Target, an Srp40 C-terminal domain-containing protein from Penicillium: MPKKGTNNEAMKAQTAARKAQQAAAGQPHWYTNNTVLTREENKISQATVQNQLREAPGPNQTTKTGYPHKYYNEDLGPDGRPLFRVRTNSSTTSYREYPVMSTGNTYNFDKKPKARPGPFRAITNQNKTFKGVISHDGKDGNANAGFFHRATEHRT

Starting design, a 63-residue minibinder: MKPTVEDYQRQFQTIEQEFRELMARLAAQGGSPEQFRRAGRQARRAMTQASDDYEQFLQEQAQ

Modelled complex:
């Protein structure tokens, strides 16, 4: 008897490949600070984020800078809600944050003294699955200023 | 660029202003007690990080 499940898996794989090709062929996702858009250090492309995450240590590795480390999801958005999904079961989500550098090389995670992390963080789950980018809102262009917010996402 | 004492003063002021604005938005929305508590923890975390950075800066300046 023919295996119906194999046909469905092929269709799902084709759909996933088509979506990936459309994303690659369409346009880059860019992230910016919410309030300062005038400099290259205040934006970062999705491709740069993904490339730097690929080079990052595992989400549970101990490093000289302490990055990556747990992100407790305690920052609130304008609506008063956490920036990422909250689960009532403490075992279901454990976020990590890792600096992603808008200029220069990938964050030097194993350096003393600790490299300054800049304004952008990539947020992943405990399995290094990408969840989003947050940034200091830097109202005066200060990369160390203020609360973290979701970085503004741009398509094209 | 090297930070200055004035940069840290602005950072603390920015955190205070962001906290006040968040509290005002929560009050206007009828925010729950849990949302107010999270806002407080967010502000304390930001202030602690800024204070630790400032103390490190002062130690570096004393060298």
């Amino acid at each position: 008897m023919p295996k119906k499940g194999t046909n469905n898996e092929a269709m799902k794989a084709q759909t996933a490949a088509r979506k990936a090709q459309q994303a690659a062929a369409g346009q880059p996702h860019w992230y910016t600070n919410n309030t300062v858009l005038t400099r290259e250090e205040n934006k970062i492309s999705q491709a740069t984020v993904q490339n730097q995450l690929r080079e990052a240590p595992g989400p549970n590795q101990t490093t000289k800078t302490g990055y990556p480390h747990k992100y407790y999801n305690e920052d609130l958005g304008p609506d008063g809600r956490p920036l990422f999904r909250v689960r009532t079961n403490s075992s279901t989500t454990s976020y990590r944050e890792y600096p992603v550098m808008s200029t220069g090389n990938t964050y030097n995670f194993d350096k003393k003294p600790k490299a300054r992390p800049g304004p952008f963080r990539a947020i992943t789950n405990q399995n290094k699955t990408f969840k989003g980018v947050i940034s200091h809102d830097g109202k005066d262009g200060n990369a160390n200023a203020g609360f973290f917010h979701r970085a503004t996402e741009h398509r094209t | 660029m090297k930070p200055t004492v004035e940069d840290y003063q602005r950072q603390f002021q920015t955190i205070e202003q962001e906290f006040r604005e968040l509290m005002a938005r929560l009050a206007a929305q009828g925010g729950s007690p849990e949302q107010f508590r999270r806002a407080g923890r967010q502000a304390r975390r930001a202030m602690t990080q800024a204070s630790d950075d400032y103390e490190q800066f002062l130690q570096e300046q004393a060298q």

The site is made of target loops. One stretch carries E74, D75 and L76, another runs from N142 to F147 and F148, and K114 and R116 contribute positive charge. The binder meets these loops with two helices. All structures here are computed, and the binding outcomes are judged from those models, with nothing measured.

## Design 1: A43K

With A43K in helix 2, the binder is predicted to bind much worse. A43 rests against the target's F147, and the variant cannot be placed with confidence. A long, charged lysine probably fits poorly where a methyl group meets an aromatic ring.

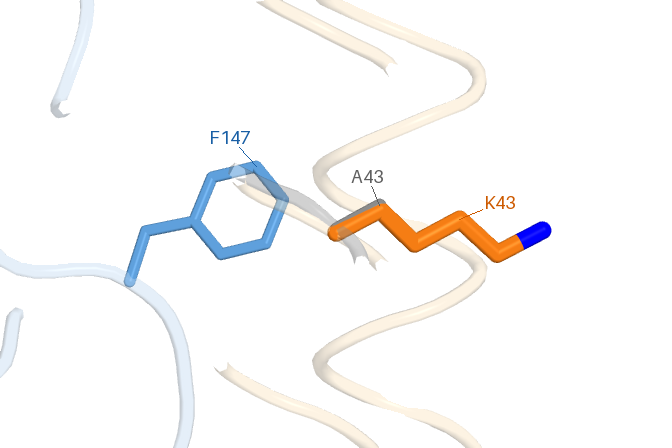
A43K laid onto the earlier pose near F147, with the old side chain gray, the new one orange and target residues blue. Throughout, dashed lines are the polar contacts of just the one model drawn; the description keeps to bonds found in a majority of the models.

## Design 2: L26F and Q42Y

Together, L26F in helix 1 and Q42Y in helix 2 are predicted to bind far worse. L26 only grazes the target's G80, while Q42 lies against D75, L76 and F147 and hydrogen bonds to the L76 backbone. No reliable pose emerges. Two new rings may crowd the interface, though this design cannot separate their effects.

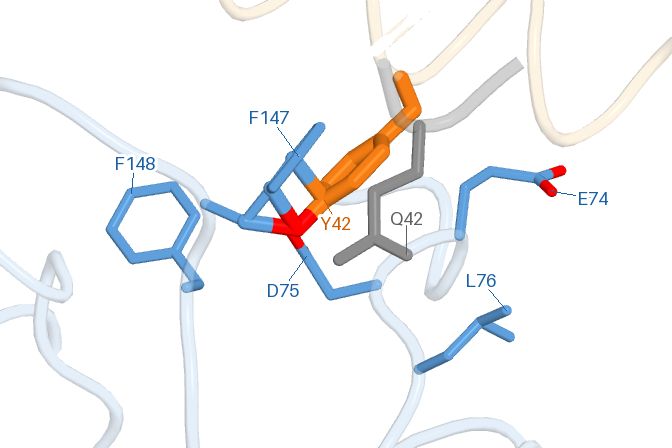
Q42Y with target residues E74, D75, L76, F147 and F148.

## Design 3: Q11R and F19Y

The helix 1 pair Q11R and F19Y is predicted to bind worse. Q11 touches the target's A145 and hydrogen bonds to the N144 backbone, and F19 just reaches F147. The new pose is uncertain, so either the added charge or the added hydroxyl could be responsible.

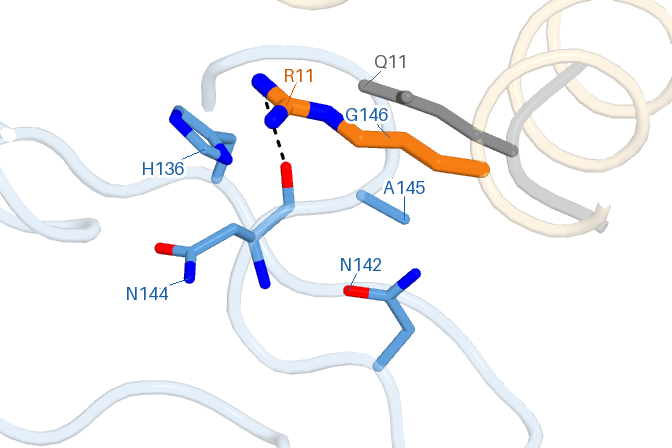
Q11R with target residues H136, N142, N144, A145 and G146.

## Design 4: R45S

Substituting R45S in helix 2 gives a design that is expected to bind worse. R45 forms a salt bridge with the target's D75. Serine has neither the charge nor the reach for that, a plausible reason why the variant has no dependable pose.

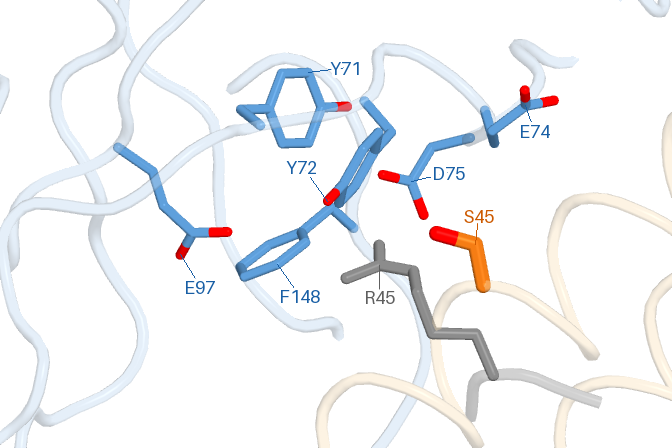
R45S with target residues including E74, D75, E97 and F148.

## Design 5: L22K

L22K, in helix 1, is predicted to bind much worse. L22 makes a hydrophobic contact with the target's L76, and with lysine the model no longer settles on a placement. Burying a charge against leucine is likely to be costly.

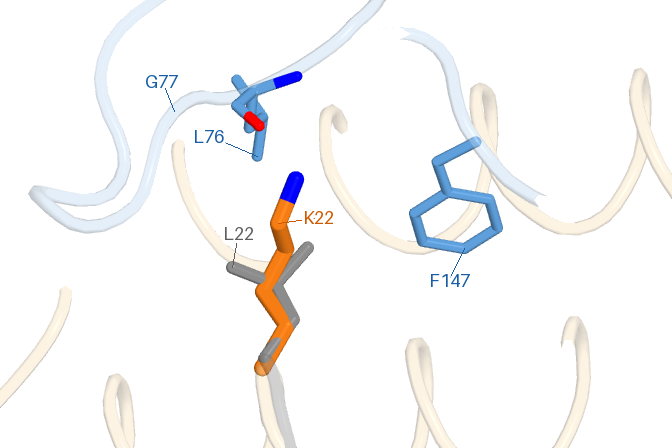
L22K laid onto the earlier pose, with target residues L76, G77 and F147.

## Design 6: R38P

With R38P in helix 2, predicted binding is far worse. R38 hydrogen bonds to the target's N73 backbone and leans on L76. The variant's pose is unresolved, but proline cannot supply the arginine's hydrogen bond and may also distort the helix.

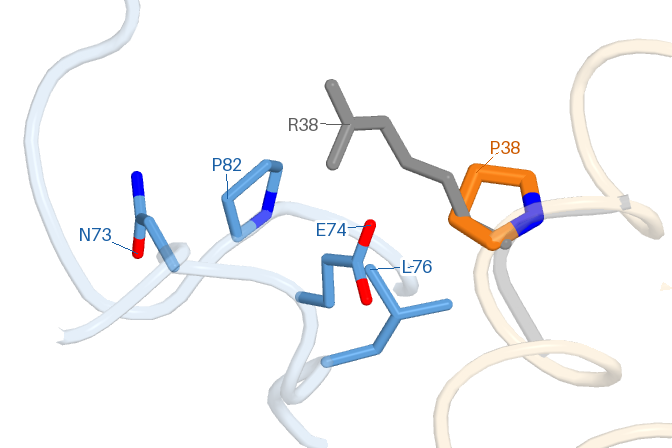
R38P laid onto the earlier pose, with target residues N73, E74, L76 and P82.

## Design 7: R20E and A27E

R20E and A27E, both in helix 1, are predicted to make the design bind worse. Neither original residue touches the target consistently and the new pose is unreliable, so contacts offer no explanation. The added negative charge might be unwelcome near the target's acidic loop.

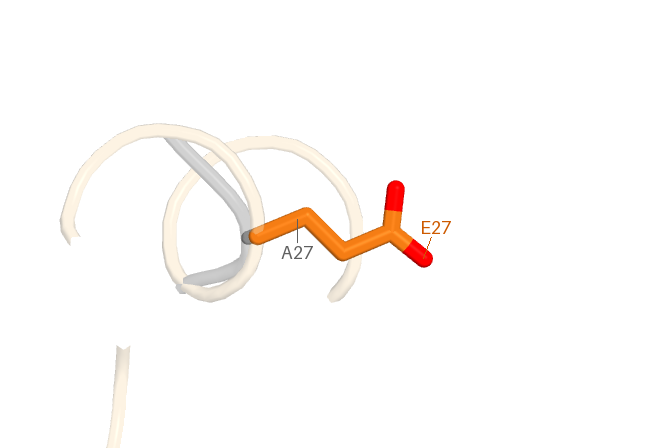
A27E laid onto the earlier pose, with no target residue close enough to draw.

## Design 8: Q42Y

On its own, Q42Y is predicted to bind far worse. As in design 2, no trustworthy pose replaces the one in which Q42 sits among the target's D75, L76 and F147. Tyrosine is therefore enough to cause a large drop without L26F, probably because its ring is too bulky here.

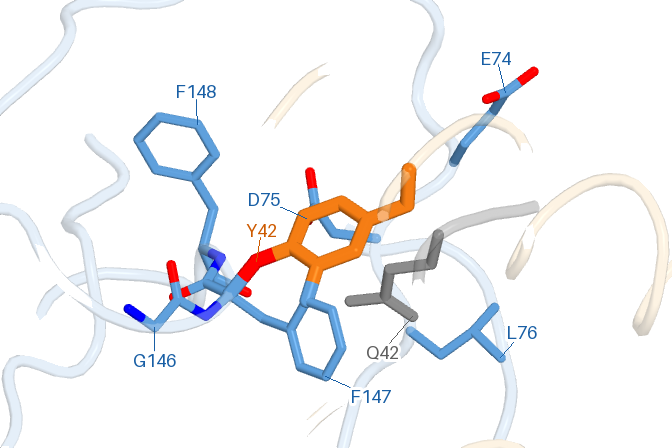
Q42Y with target residues including D75, L76 and F147.

## Design 9: E18F and R25V

Combining E18F and R25V in helix 1 leaves predicted binding about the same. E18 contacts the target's G146 and F147 and hydrogen bonds to the F147 backbone, whereas F18 lies against G77, P78 and F147. R25 skims P78, and V25 meets D79.

The pose shifts. Binder R38 gains contact with E74, but the backbone hydrogen bonds made by Q11 and R38 disappear, as does A43's contact with F147. Gains and losses seem to cancel, and the starting sequence remains the working design.

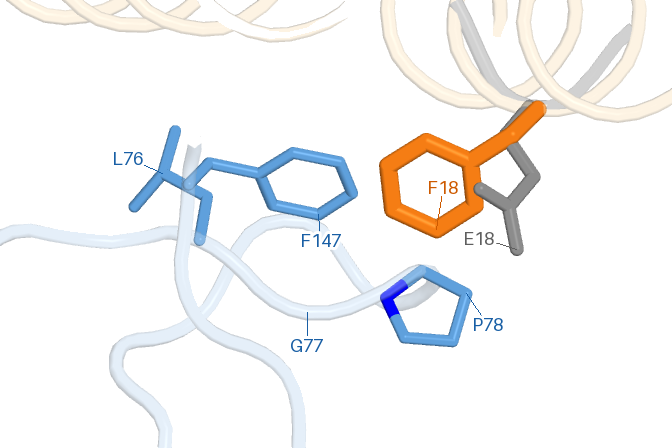
E18F with the old binder laid onto the new pose, near target residues L76, G77, P78 and F147.

## Design 10: I15V and D52E

I15V in helix 1 with D52E in helix 2 is predicted to bind better. Valine, like isoleucine, only brushes the target's G146 and F147. D52 has no consistent partner, but the longer E52 forms a salt bridge with K114. That bridge is a plausible source of the gain, although neither substitution is tested alone. Both enter the working design.

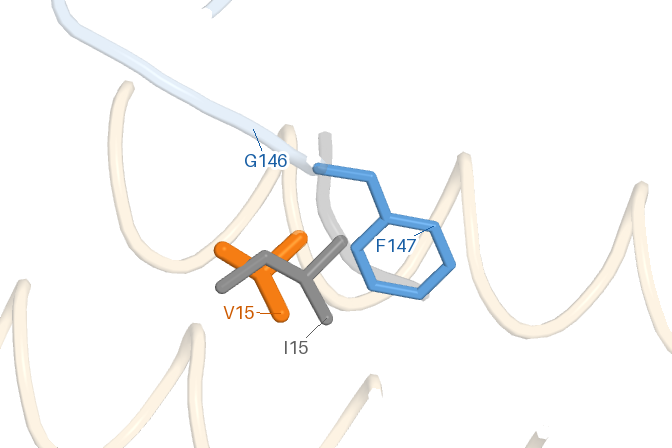
I15V with target residues G146 and F147.

## Design 11: Q49E

Adding Q49E in helix 2 yields a design predicted to bind worse. Q49 lightly touches the target's H136 and F148. E49 gains a salt bridge with R121 and a hydrogen bond to H136, while binder E18 loses contact with G146. The new bonds do not explain the decline; perhaps they fail to repay the cost of pulling a charge out of water.

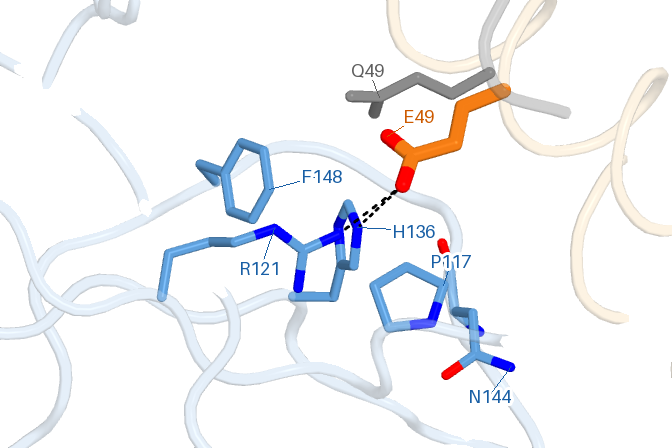
Q49E with target residues including R121, H136 and F148.

## Design 12: P3D and F19I

P3D in the N-terminal loop and F19I in helix 1 are together expected to bind much worse. D3 makes a salt bridge with the target's R116, where P3 had no regular contact, and binder Q56 gains contact with K114. I19 still touches F147, as F19 does. However, binder A43 loses F147, and R45 loses both F148 and a salt bridge with E97. Removing the ring may loosen the packing around F147, but the pair cannot be disentangled.

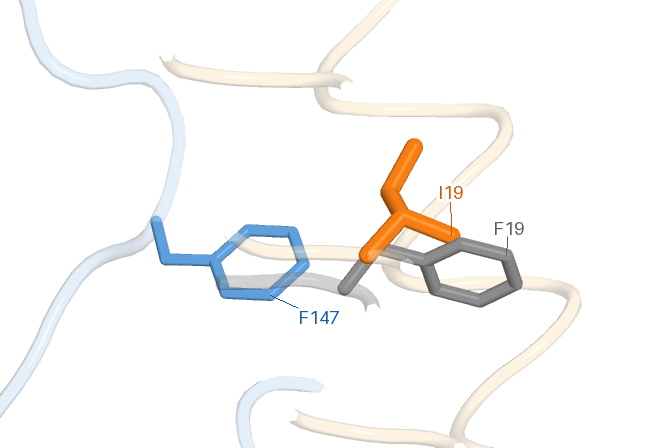
F19I beside the target's F147.

## Design 13: L26R and Q29S

For L26R and Q29S in helix 1, the prediction is far worse binding. L26 sits at the edge of the target's L76 and G80, and Q29 hydrogen bonds to the P78 backbone. The variant's placement is uncertain. Arginine may suit the nonpolar neighbor poorly, or serine may be too short for the bond.

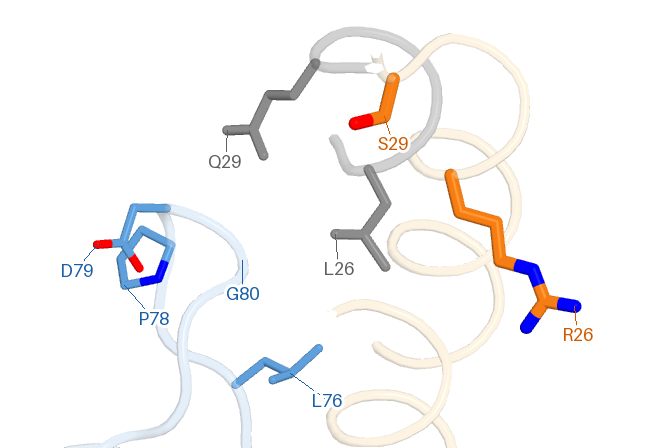
L26R and Q29S laid onto the earlier pose, with target residues L76, P78, D79 and G80.

## Design 14: Q42A

Q42A, in helix 2, is predicted to bind better. Alanine gives up glutamine's contact with the target's D75 and hydrogen bond to L76, but keeps F147 and picks up E74. Binder L26 now rests on L76, and R38 gains P82 and a salt bridge with E74, although R45 loses F148 and its bridges to D75 and E97.

Taken with Q42Y, this suggests that a small side chain lets the helices settle more snugly against the loop. A42 joins the working design.

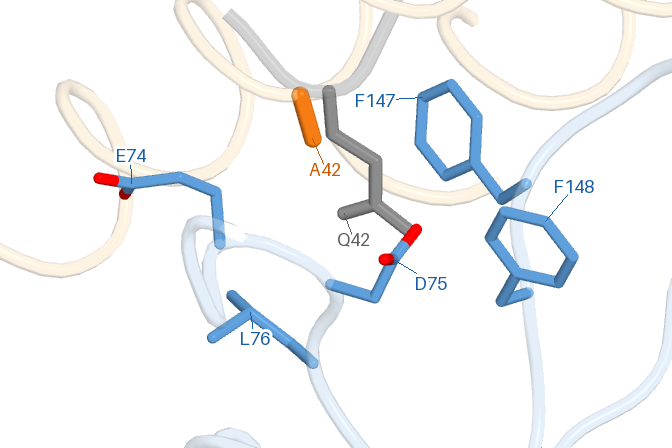
Q42A with target residues E74, D75, L76, F147 and F148.

## Design 15: Q11H and V15A

With Q11H and V15A in helix 1, the design is predicted to bind better. H11 keeps glutamine's contacts with the target's N142 and A145 and adds a hydrogen bond to N142. A15 remains at the fringe of G146 and F147. Binder R45 trades Y72 for F148 and a hydrogen bond to the G146 backbone, and D53 bonds to N144. The binder seems to fit this loop more closely, though either substitution could be the cause. Both are carried forward.

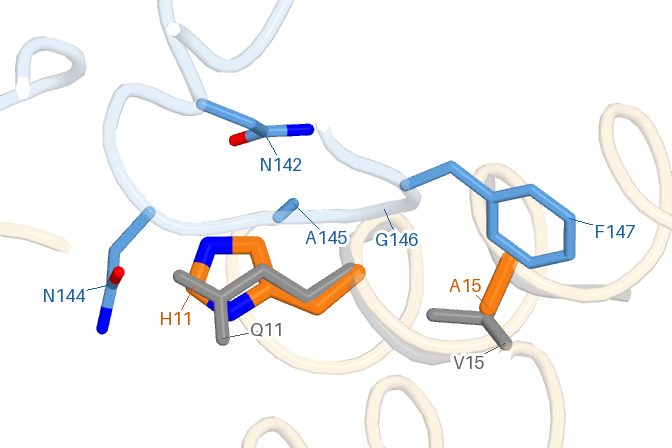
Q11H and V15A with target residues N142, N144, A145, G146 and F147.

## Design 16: Q49N

Shortening Q49 in helix 2 with Q49N is predicted to make binding much worse. Q49 has glancing contacts with the target's Y67, K114 and N144, and N49 with H136 and N144. The larger changes are elsewhere: binder R45 leaves G146 and F148 for Y72, and P3 loses a contact with R116. As with Q49E, the effect may be indirect. Asparagine is also less comfortable in a helix.

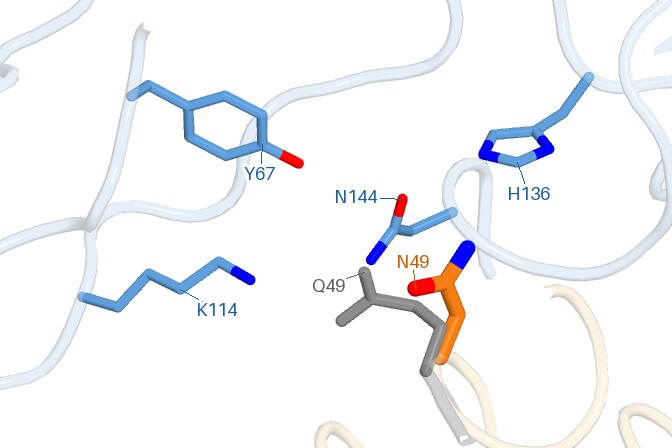
Q49N with target residues Y67, K114, H136 and N144.

## Design 17: R37L

R37L, also in helix 2, is expected to bind worse. Neither side chain holds a contact with the target, yet binder R45 again moves from G146 and F148 to Y72. That shift may account for the loss, but the contacts do not show how position 37 causes it.

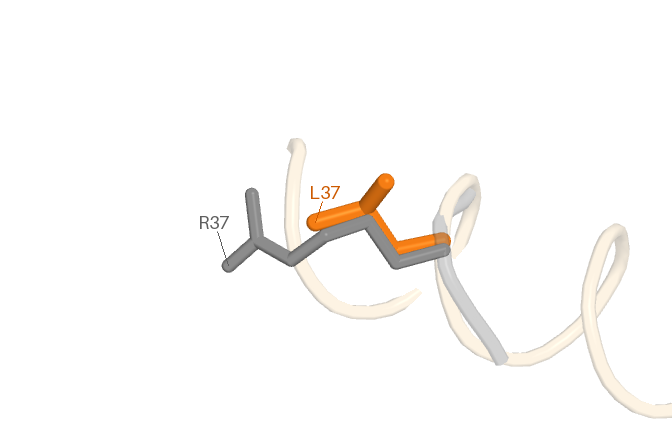
R37L, with no target residue close enough to draw.

## Design 18: R45K

The substitution R45K is predicted to bind far worse. R45 now hydrogen bonds to the target's G146 backbone and lies against F148, and the lysine variant has no convincing pose. With both serine and lysine falling short, the position seems to need arginine's reach and flat guanidinium group, beyond charge alone.

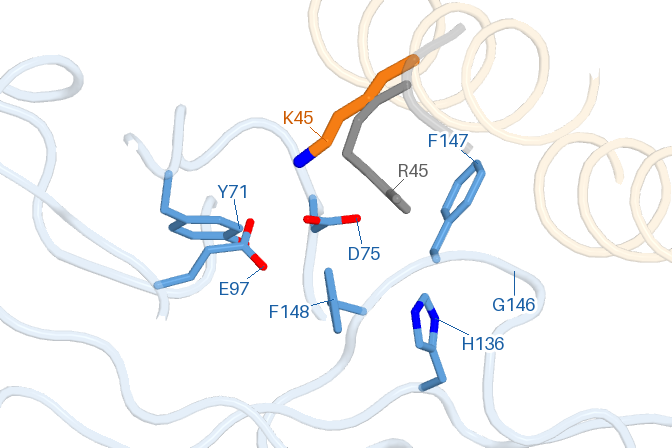
R45K with target residues including D75, E97, G146, F147 and F148.

## What the target wants

Design 15 is the best overall. It carries Q11H, I15A, Q42A and D52E, has a confidently modelled interface, and is predicted to bind far better than the start.

Final sequence: MKPTVEDYQRHFQTAEQEFRELMARLAAQGGSPEQFRRAGRAARRAMTQASEDYEQFLQEQAQ

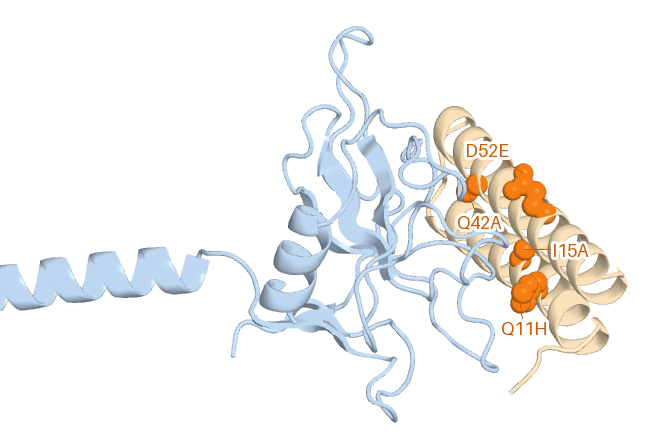
The final complex, with the target pale blue, the binder pale orange and the side chains that differ from the start as orange spheres.

The predictions favor a close, nonpolar fit around the target's F147 and L76. Binder F19, L22, A42, A43 and A46 surround F147, while L22 and L26 cover L76. Keep positions 42 and 43 small and position 22 hydrophobic.

Around that core, they favor polar side chains that reach the loops: R45 to the G146 backbone, R38 to the N73 backbone, R41 to E74, and Q29 and Q35 to the backbone at P78 and G80. H11 at N142 and a small residue at 15 are favored as a pair. An acidic residue suits the target's K114, though in the final model its partner is D53 rather than E52.

Avoid bulk at 42, lysine at 22 or 43, proline at 38 and replacing R45. Q49 and R37 are also worth keeping despite their slight or absent contacts, and a new salt bridge is no guarantee of better predicted binding.